The target is the virulence associated protein of Rhodococcus hoagii.

Target sequence: MSEPGSGNVSASKVGEESNFAVRGVVVSALFYQHLEITVSGGETFDGDGGGLSVPGGGALWGTLFTRDLQRLYDETVSFEFNAAGLFVNVNFFDKDGILLGHVESGAVSTAVGIGGGTGRWHIV

Starting binder sequence: MERIIKEGEKLLKRKKKRGASDEEMYLFFLMVALVAILVAKYQGYSDEEIEYIYNELAKIYERVRQ

Predicted structure:
Amino acid sequence: MSEPGSGNVSASKVGEESNFAVRGVVVSALFYQHLEITVSGGETFDGDGGGLSVPGGGALWGTLFTRDLQRLYDETVSFEFNAAGLFVNVNFFDKDGILLGHVESGAVSTAVGIGGGTGRWHIV
Amino acid sequence: MERIIKEGEKLLKRKKKRGASDEEMYLFFLMVALVAILVAKYQGYSDEEIEYIYNELAKIYERVRQ
Repeated sequence: MSEPGSGNVSASKVGEESNFAVRGVVVSALFYQHLEITVSGGETFDGDGGGLSVPGGGALWGTLFTRDLQRLYDETVSFEFNAAGLFVNVNFFDKDGILLGHVESGAVSTAVGIGGGTGRWHIV
Repeated sequence: MERIIKEGEKLLKRKKKRGASDEEMYLFFLMVALVAILVAKYQGYSDEEIEYIYNELAKIYERVRQ
């Protein structure tokens, strides 16, 4: 039988994601959001999106989960943003819509909203 | 109120296009509807107008999720 360590699928799924500390800011206005997320010791993501949000802004901090940080940096072209009170989720996608990584974070913010758009990681 | 409904539609269509399951689509619709209601309240819409927005988004959700 193949070794796919048959049951060792977790090594190739969520269980093999690496964790990186992040901080960032979100600014929202009714139908537009701007997002900036920095990985500690790494690159910064800048994204502009559309959607629905109560105008506001604030800081976020949390954890980026990704299987391949360098691919995330190199191949991210779009994102989704979901904010509900003190919790913020951001998902990053490549040109084919494949999830490259996600941020789960807390926030000190008045922003409540859902949006998404385009963006890139870059070295500051 | 048309802009709120239009943005909600875009969100729902995008989520479906990215392969959301039926369960994910329903939960996402609930989130979109909640935010749309909050945005409408922020803009000063009446309860009747907010109900209209919700109903339109629900119709859109049913079309998109199929």

All structures and binding effects described here are computed, and none is measured.

The first mutant swaps the binder's leucine 11 to phenylalanine, alanine 36 to isoleucine and valine 39 to isoleucine. Calculations indicate that this strongly disfavors complex formation relative to the starting design, which remains the template. In the template, Leu11 rests against target Leu52, Ile114 and Gly115, Val39 meets target Leu52 and Ser53, and Ala36 grazes target Leu52. The mutant cannot be placed reliably. Each swap adds bulk near target Leu52, so crowding is a plausible cause.

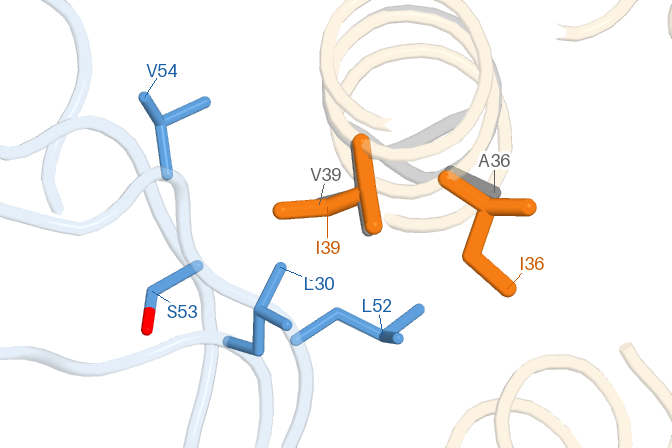
Valine 39 to isoleucine and alanine 36 to isoleucine are overlaid on the template's pose near target Leu52 and Ser53, with old side chains gray, new ones orange and target residues blue. Here and below, any dashes link polar atoms that lie close in one sampled model; the text counts only contacts that most of the models share.

After swapping isoleucine 4 to arginine, phenylalanine 28 to histidine and valine 32 to glycine, the binder is predicted to hold the target far more loosely than the template does. No dependable pose emerges. The original residues lie near target Phe31, Leu52 and Ile114, a nonpolar surface likely to suit charged or polar groups poorly. Glycine may also destabilize the second helix.

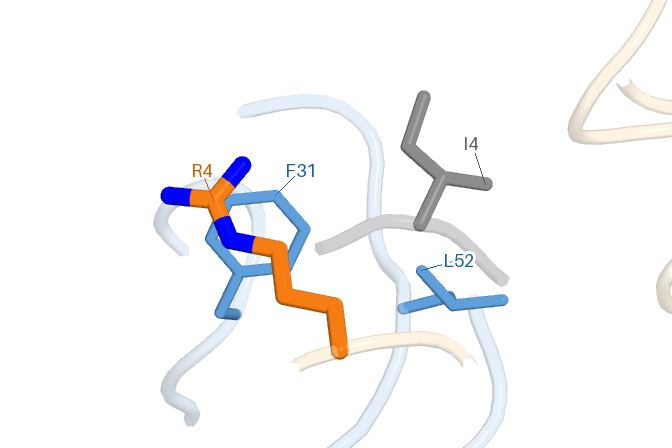
Isoleucine 4 to arginine is overlaid on the template's pose beside target Phe31 and Leu52.

Swapping arginine 3 to aspartate, leucine 11 to aspartate and glutamine 43 to leucine greatly weakens the modelled interface, leaving the binding mode uncertain. In the template, Arg3 touches target Phe31 and Gln43 touches target Leu30. A carboxylate at position 11, facing target Leu52 and Ile114, may be especially costly, although that swap is not tested alone.

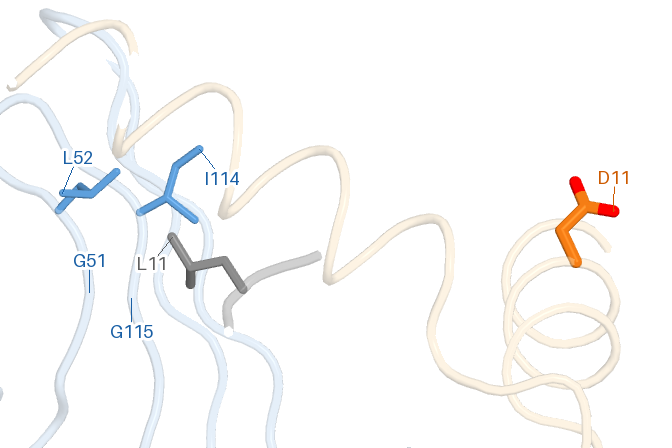
Leucine 11 to aspartate is overlaid on the template's pose among target Gly51, Leu52, Ile114 and Gly115.

Calculations indicate that isoleucine 4 to methionine is roughly neutral toward complex formation, and the template is kept. Met4 preserves the contacts with target Phe31 and Leu52, suggesting that either hydrophobic shape serves here. Elsewhere, binder Tyr42 shifts from target Leu30 to Val54, and Leu11 loses target Leu52.

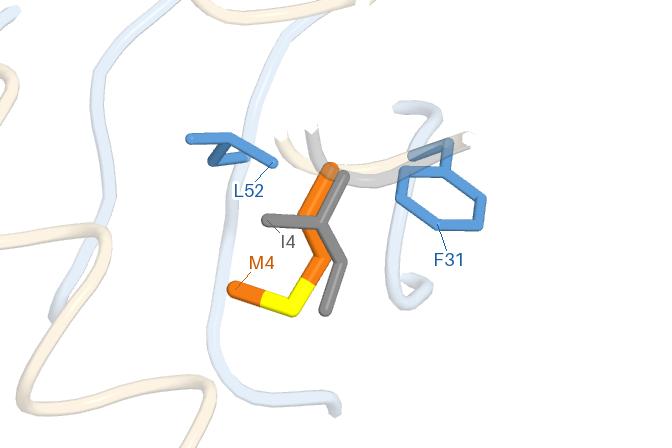
Isoleucine 4 to methionine is shown with target Phe31 and Leu52.

With lysine 6 to serine, leucine 30 to lysine, leucine 34 to tyrosine and glutamine 43 to methionine, the binder is expected to hold the target more tightly. This mutant becomes the template. Only position 43 makes steady contact, meeting target Leu30 both before and after. Methionine may match that nonpolar neighbor better than an amide does, but the contacts do not reveal which swap is responsible.

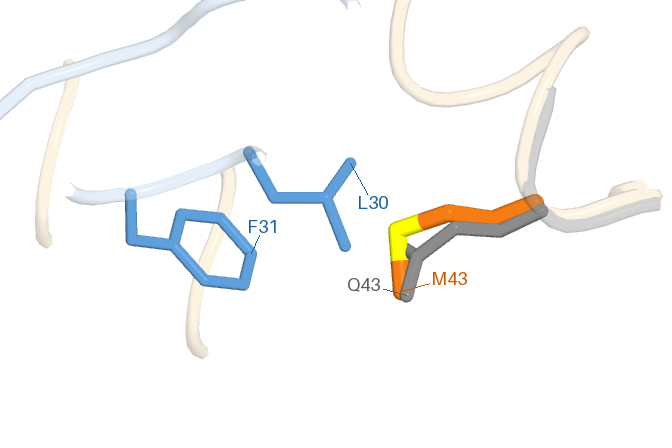
Glutamine 43 to methionine is shown with target Leu30 and Phe31.

The model says that arginine 18 to leucine, methionine 31 to tryptophan and valine 35 to phenylalanine together weaken the interface severely. The mutant has no trustworthy placement. Leucine cannot reproduce the salt bridge from Arg18 to target Glu80. The new aromatic rings may also be too large where Met31 meets target Asn82 and Ile114, and where Val35 nestles among target Leu52, Val112, Gly113 and Ile114.

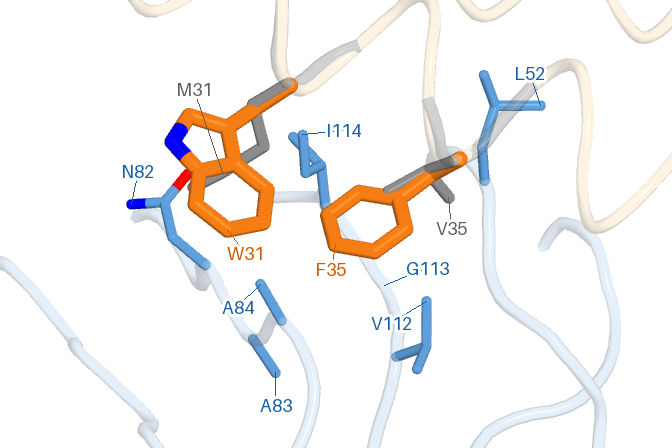
Valine 35 to phenylalanine and methionine 31 to tryptophan are overlaid on the template's pose near target Leu52, Asn82 and Ile114.

Isoleucine 60 to threonine is computed to be about neutral toward complex formation and is not retained. Neither side chain, on the third helix, makes lasting contact with the target, which probably explains the indifference.

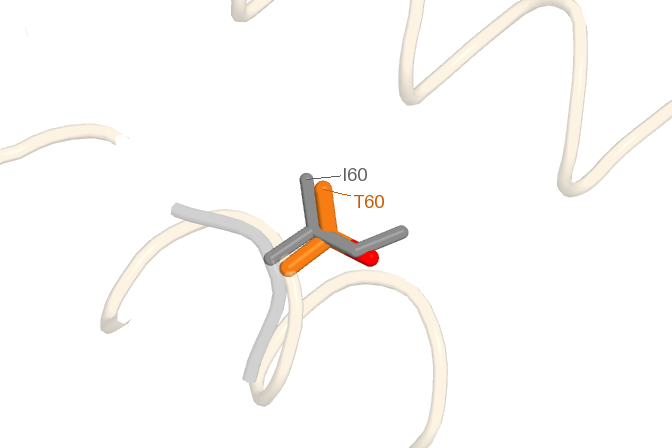
Isoleucine 60 to threonine is shown with no target residue close enough to draw.

After valine 39 to tryptophan, the predicted grip on the target is much looser than the template's, and the pose becomes uncertain. Val39 fits against target Leu52 and Ser53, where an indole ring probably lacks room. This single swap agrees with the earlier mutant containing Ile39 in suggesting a tight size limit.

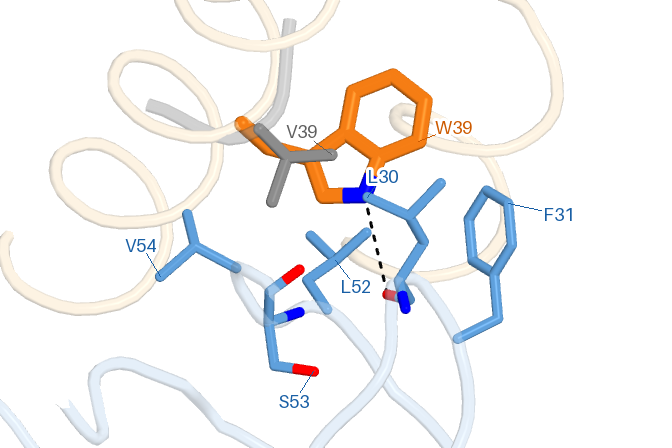
Valine 39 to tryptophan is shown near target Leu52, Ser53 and Val54.

According to the model, methionine 31 to glutamate strengthens the interface, and the swap enters the template. Met31 lies against target Asn82 and Ile114, whereas Glu31 hydrogen-bonds to Asn82 and touches target Ala84. A polar side chain may suit this partly polar site better. In addition, binder Arg18 settles against target Glu80 and Val35 reaches target Ala84, while Arg14 loses target Gly116.

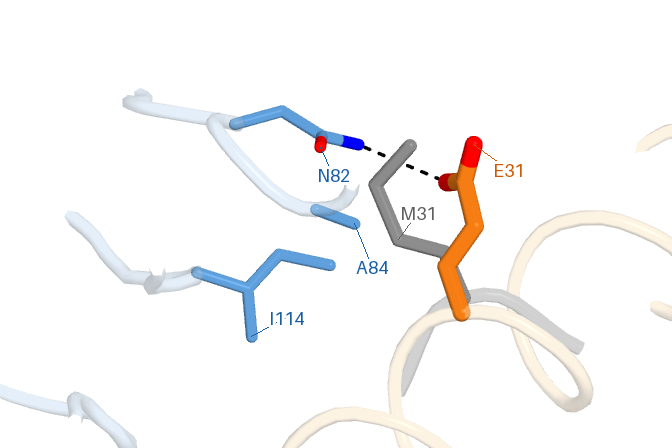
Methionine 31 to glutamate is shown with target Asn82, Ala84 and Ile114.

Calculations indicate that arginine 3 to leucine, glutamate 7 to aspartate and valine 35 to serine strongly disfavor complex formation. No reliable arrangement is found. In the template, Arg3 and Glu7 flank target Phe31, Glu7 also reaches target Gly51 and Leu52, and Val35 contacts target Leu52, Ala84 and Gly113. Aspartate may fall short of its partners, and serine offers little of valine's nonpolar surface.

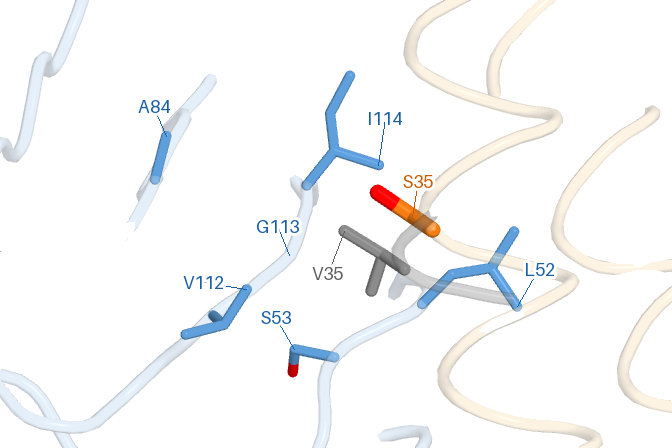
Valine 35 to serine is shown near target Leu52, Ala84, Gly113 and Ile114.

After lysine 13 to glutamate, the binder is predicted to hold on about as tightly as the template, which stays unchanged. Position 13 has no persistent target partner in either form, so the charge reversal apparently matters little.

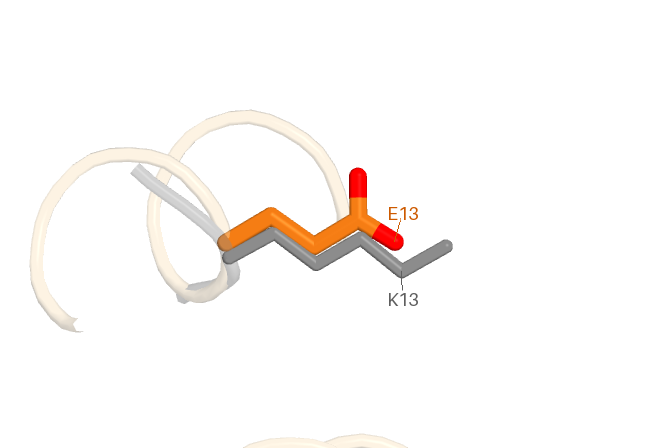
Lysine 13 to glutamate is shown with no target residue within drawing range.

Swapping glutamate 2 to glutamine, glutamate 31 to asparagine and leucine 38 to valine strengthens the modelled interface, and the template takes on all three. Position 2 stays clear of the target. Asn31 gives up the hydrogen bond to target Asn82 and only brushes target Ile114, so that bond appears dispensable. Val38 sits against target Val112, which Leu38 merely skims. Binder Val35 also gains target Val112, and Lys15 and Phe28 close on target Glu80. Meanwhile, binder Glu7, Leu11 and Arg18 ease away from target Phe31, Leu52 and Glu80, respectively. Shorter side chains may let the second helix seat better, though their separate contributions are unknown.

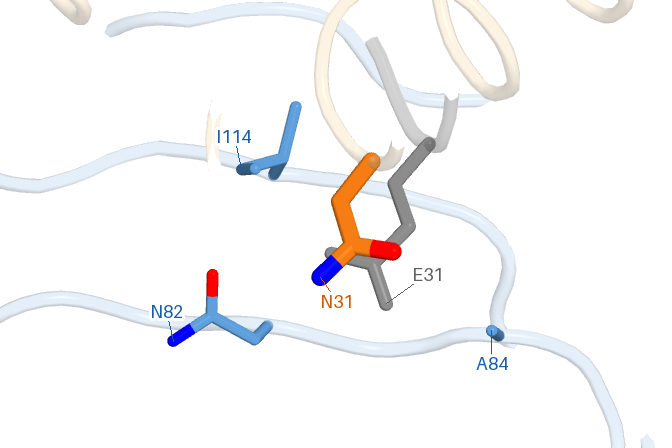
Glutamate 31 to asparagine is shown with target Asn82, Ala84 and Ile114.

Calculations indicate that leucine 12 to phenylalanine, aspartate 22 to asparagine and isoleucine 50 to valine are together about neutral toward complex formation. None is carried forward. These positions do not steadily engage the target before or after, and the loss of contact between binder Phe28 and target Glu80 has little apparent cost.

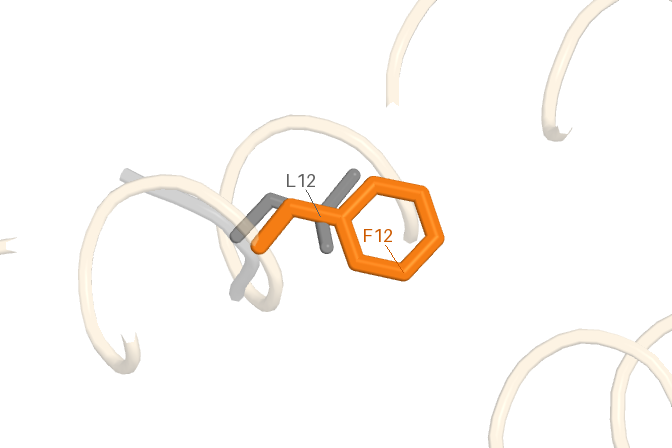
Leucine 12 to phenylalanine is shown with no target residue near enough to appear.

With leucine 27 to asparagine, asparagine 31 to glutamine and valine 38 to leucine, the binder is expected to hold on more loosely than the template does. Position 27 remains out of contact. Gln31 restores the hydrogen bond to target Asn82, and Arg18 forms a salt bridge with target Glu80. However, Leu38 only skims target Val112, and binder Lys15 and Phe28 draw back from Glu80. The result fits a preference for compact residues at 31 and 38, without isolating either.

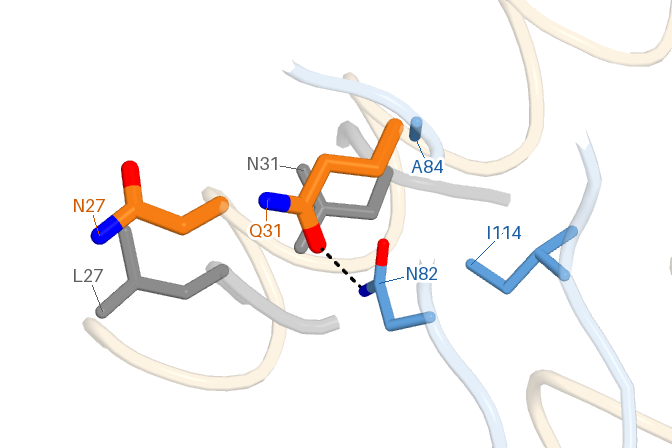
Asparagine 31 to glutamine and leucine 27 to asparagine are shown with target Asn82, Ala84 and Ile114.

The model says that glycine 8 to aspartate, arginine 14 to methionine and tyrosine 42 to phenylalanine greatly weaken the interface. Asp8 presses a charge against target Leu52, which glycine scarcely reaches, and binder Glu7 loses that leucine. Met14 lacks the arginine's contact with target Gly116. Phe42 keeps target Leu30 and Pro55 but loses Val54. Any of these changes could contribute.

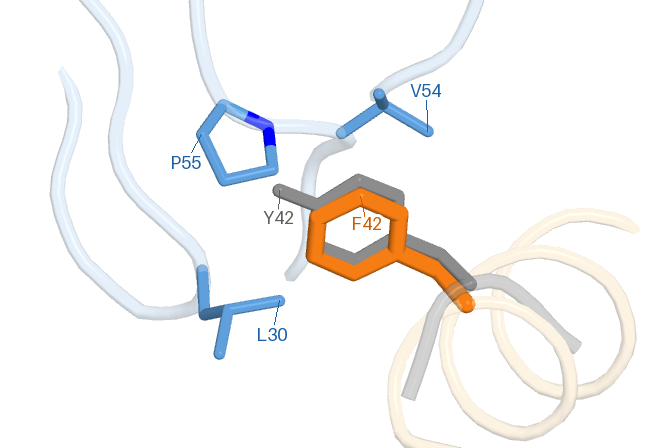
Tyrosine 42 to phenylalanine is shown with target Leu30, Val54 and Pro55.

Arginine 18 to leucine, now on its own, is computed to strongly disfavor complex formation. Leu18 still touches target Phe93 but cannot donate the hydrogen bond to target Ser78, and it removes a positive charge near target Glu80. Binder Phe28 and Val35 also lose target Glu80 and Val112, respectively, while Leu11 gains target Gly51 and Leu52. Nonpolar contact alone seems insufficient at position 18.

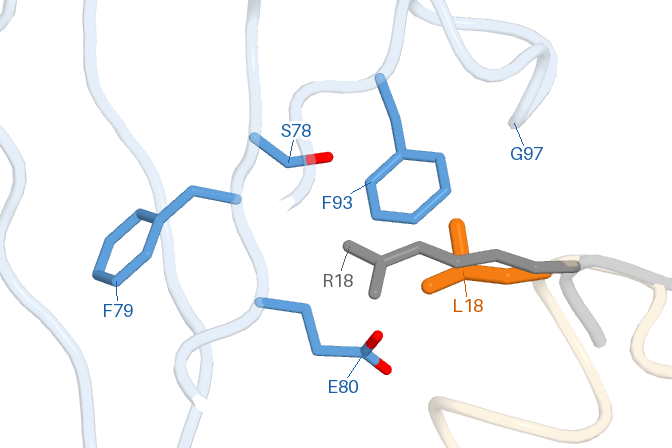
Arginine 18 to leucine is shown near target Ser78, Glu80 and Phe93.

After glutamate 7 to serine, lysine 15 to arginine and valine 32 to isoleucine, the predicted hold is far looser than the template's. Ser7 retains target Leu52 but loses the hydrogen bond to the backbone of target Gly51. Arg15 keeps the salt bridge to target Glu80 without the lysine's close fit, and Ile32 leans on target Ile114, which valine only grazes. As with the earlier Asp7, insufficient reach at position 7 is one possible explanation.

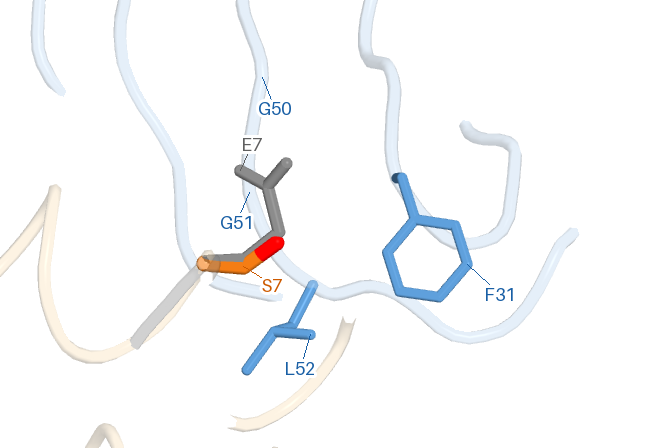
Glutamate 7 to serine is shown with target Phe31, Gly50, Gly51 and Leu52.

In the model, arginine 14 to histidine weakens the interface. Arg14 extends to target Gly116, whereas His14 makes only glancing contact with target Glu80. Binder Lys15 and Phe28 lose their snug fit against Glu80, and Met43 loses target Phe31, although Arg18 gains a salt bridge to Glu80. Since Met14 also misses Gly116, arginine's long, charged side chain appears useful here.

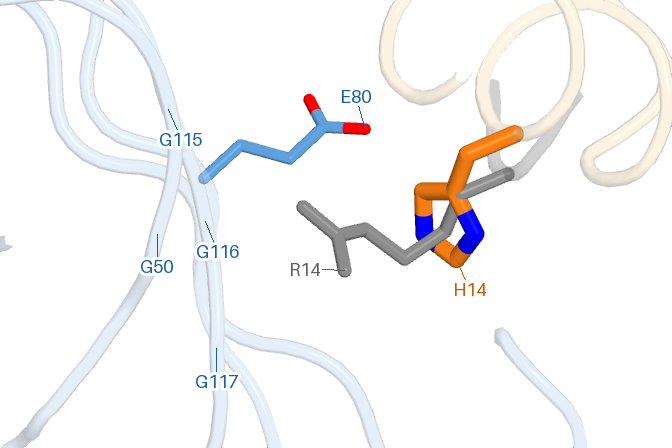
Arginine 14 to histidine is shown near target Glu80, Gly115 and Gly116.

Calculations indicate that lysine 15 to glutamate, arginine 18 to asparagine, tyrosine 42 to phenylalanine and methionine 43 to alanine strongly disfavor complex formation. The mutant's position on the target is unresolved. Glu15 would put a like charge beside target Glu80, and Asn18 is probably too short for target Ser78 and Phe93. Ala43 offers much less surface to target Leu30 and Phe31, while the effect of removing the Tyr42 hydroxyl cannot be separated.

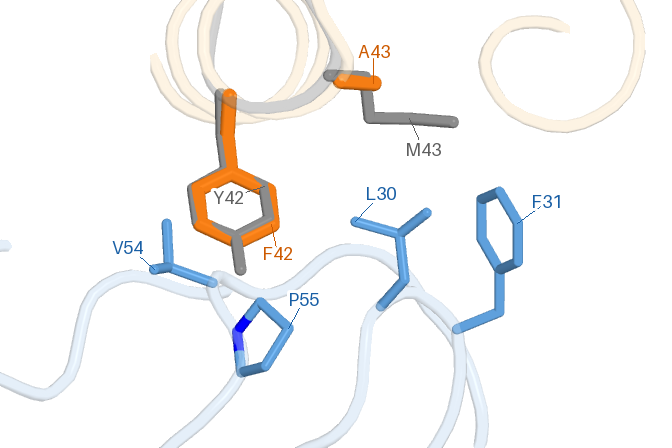
Tyrosine 42 to phenylalanine and methionine 43 to alanine are shown with target Leu30, Phe31, Val54 and Pro55.

The best design overall is the twelfth mutant, which has a confidently modelled interface and is predicted to bind far better than the starting design. It carries Gln2, Ser6, Lys30, Asn31, Tyr34, Val38 and Met43.

Final binder sequence: MQRIISEGEKLLKRKKKRGASDEEMYLFFKNVAYVAIVVAKYMGYSDEEIEYIYNELAKIYERVRQ

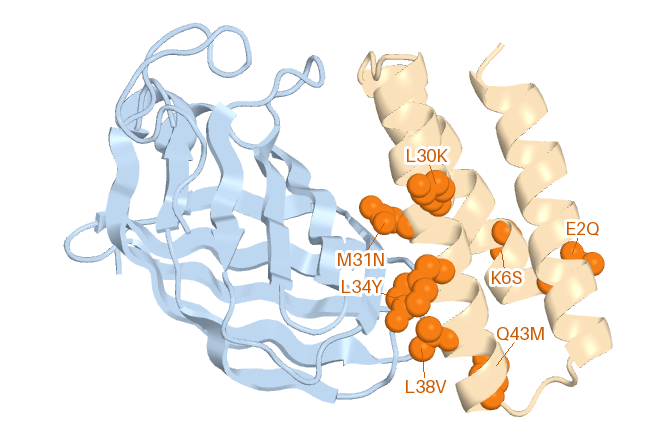
The whole final complex is shown with the target pale blue, the binder pale orange and side chains that differ from the start as orange spheres.

The predictions favor a binder whose first two helices cover the target's nonpolar surface with closely fitted side chains. Binder position 4 accepts isoleucine or methionine against target Phe31 and Leu52, and Leu11 covers target Ile114 and Gly115, with Phe28 also meeting Ile114. Valines at 35, 38 and 39 suit the surface formed by target Leu52, Ser53 and Val112 through Ile114. Tyr42 and Met43 cover target Leu30, Phe31, Val54 and Pro55.

Around that core, the predictions favor long polar side chains: Glu7 for the backbone of target Gly51, Arg14 for target Gly116, Lys15 for target Glu80, and Arg18 for target Ser78 and Phe93. Position 31 does well with a polar residue, which need not bond to target Asn82.

Single swaps argue against tryptophan at 39, leucine at 18 and histidine at 14. Combined swaps suggest, less firmly, avoiding charges at 4, 8 and 11, shorter residues at 7, an acid at 15, and bulky or polar replacements for Val35.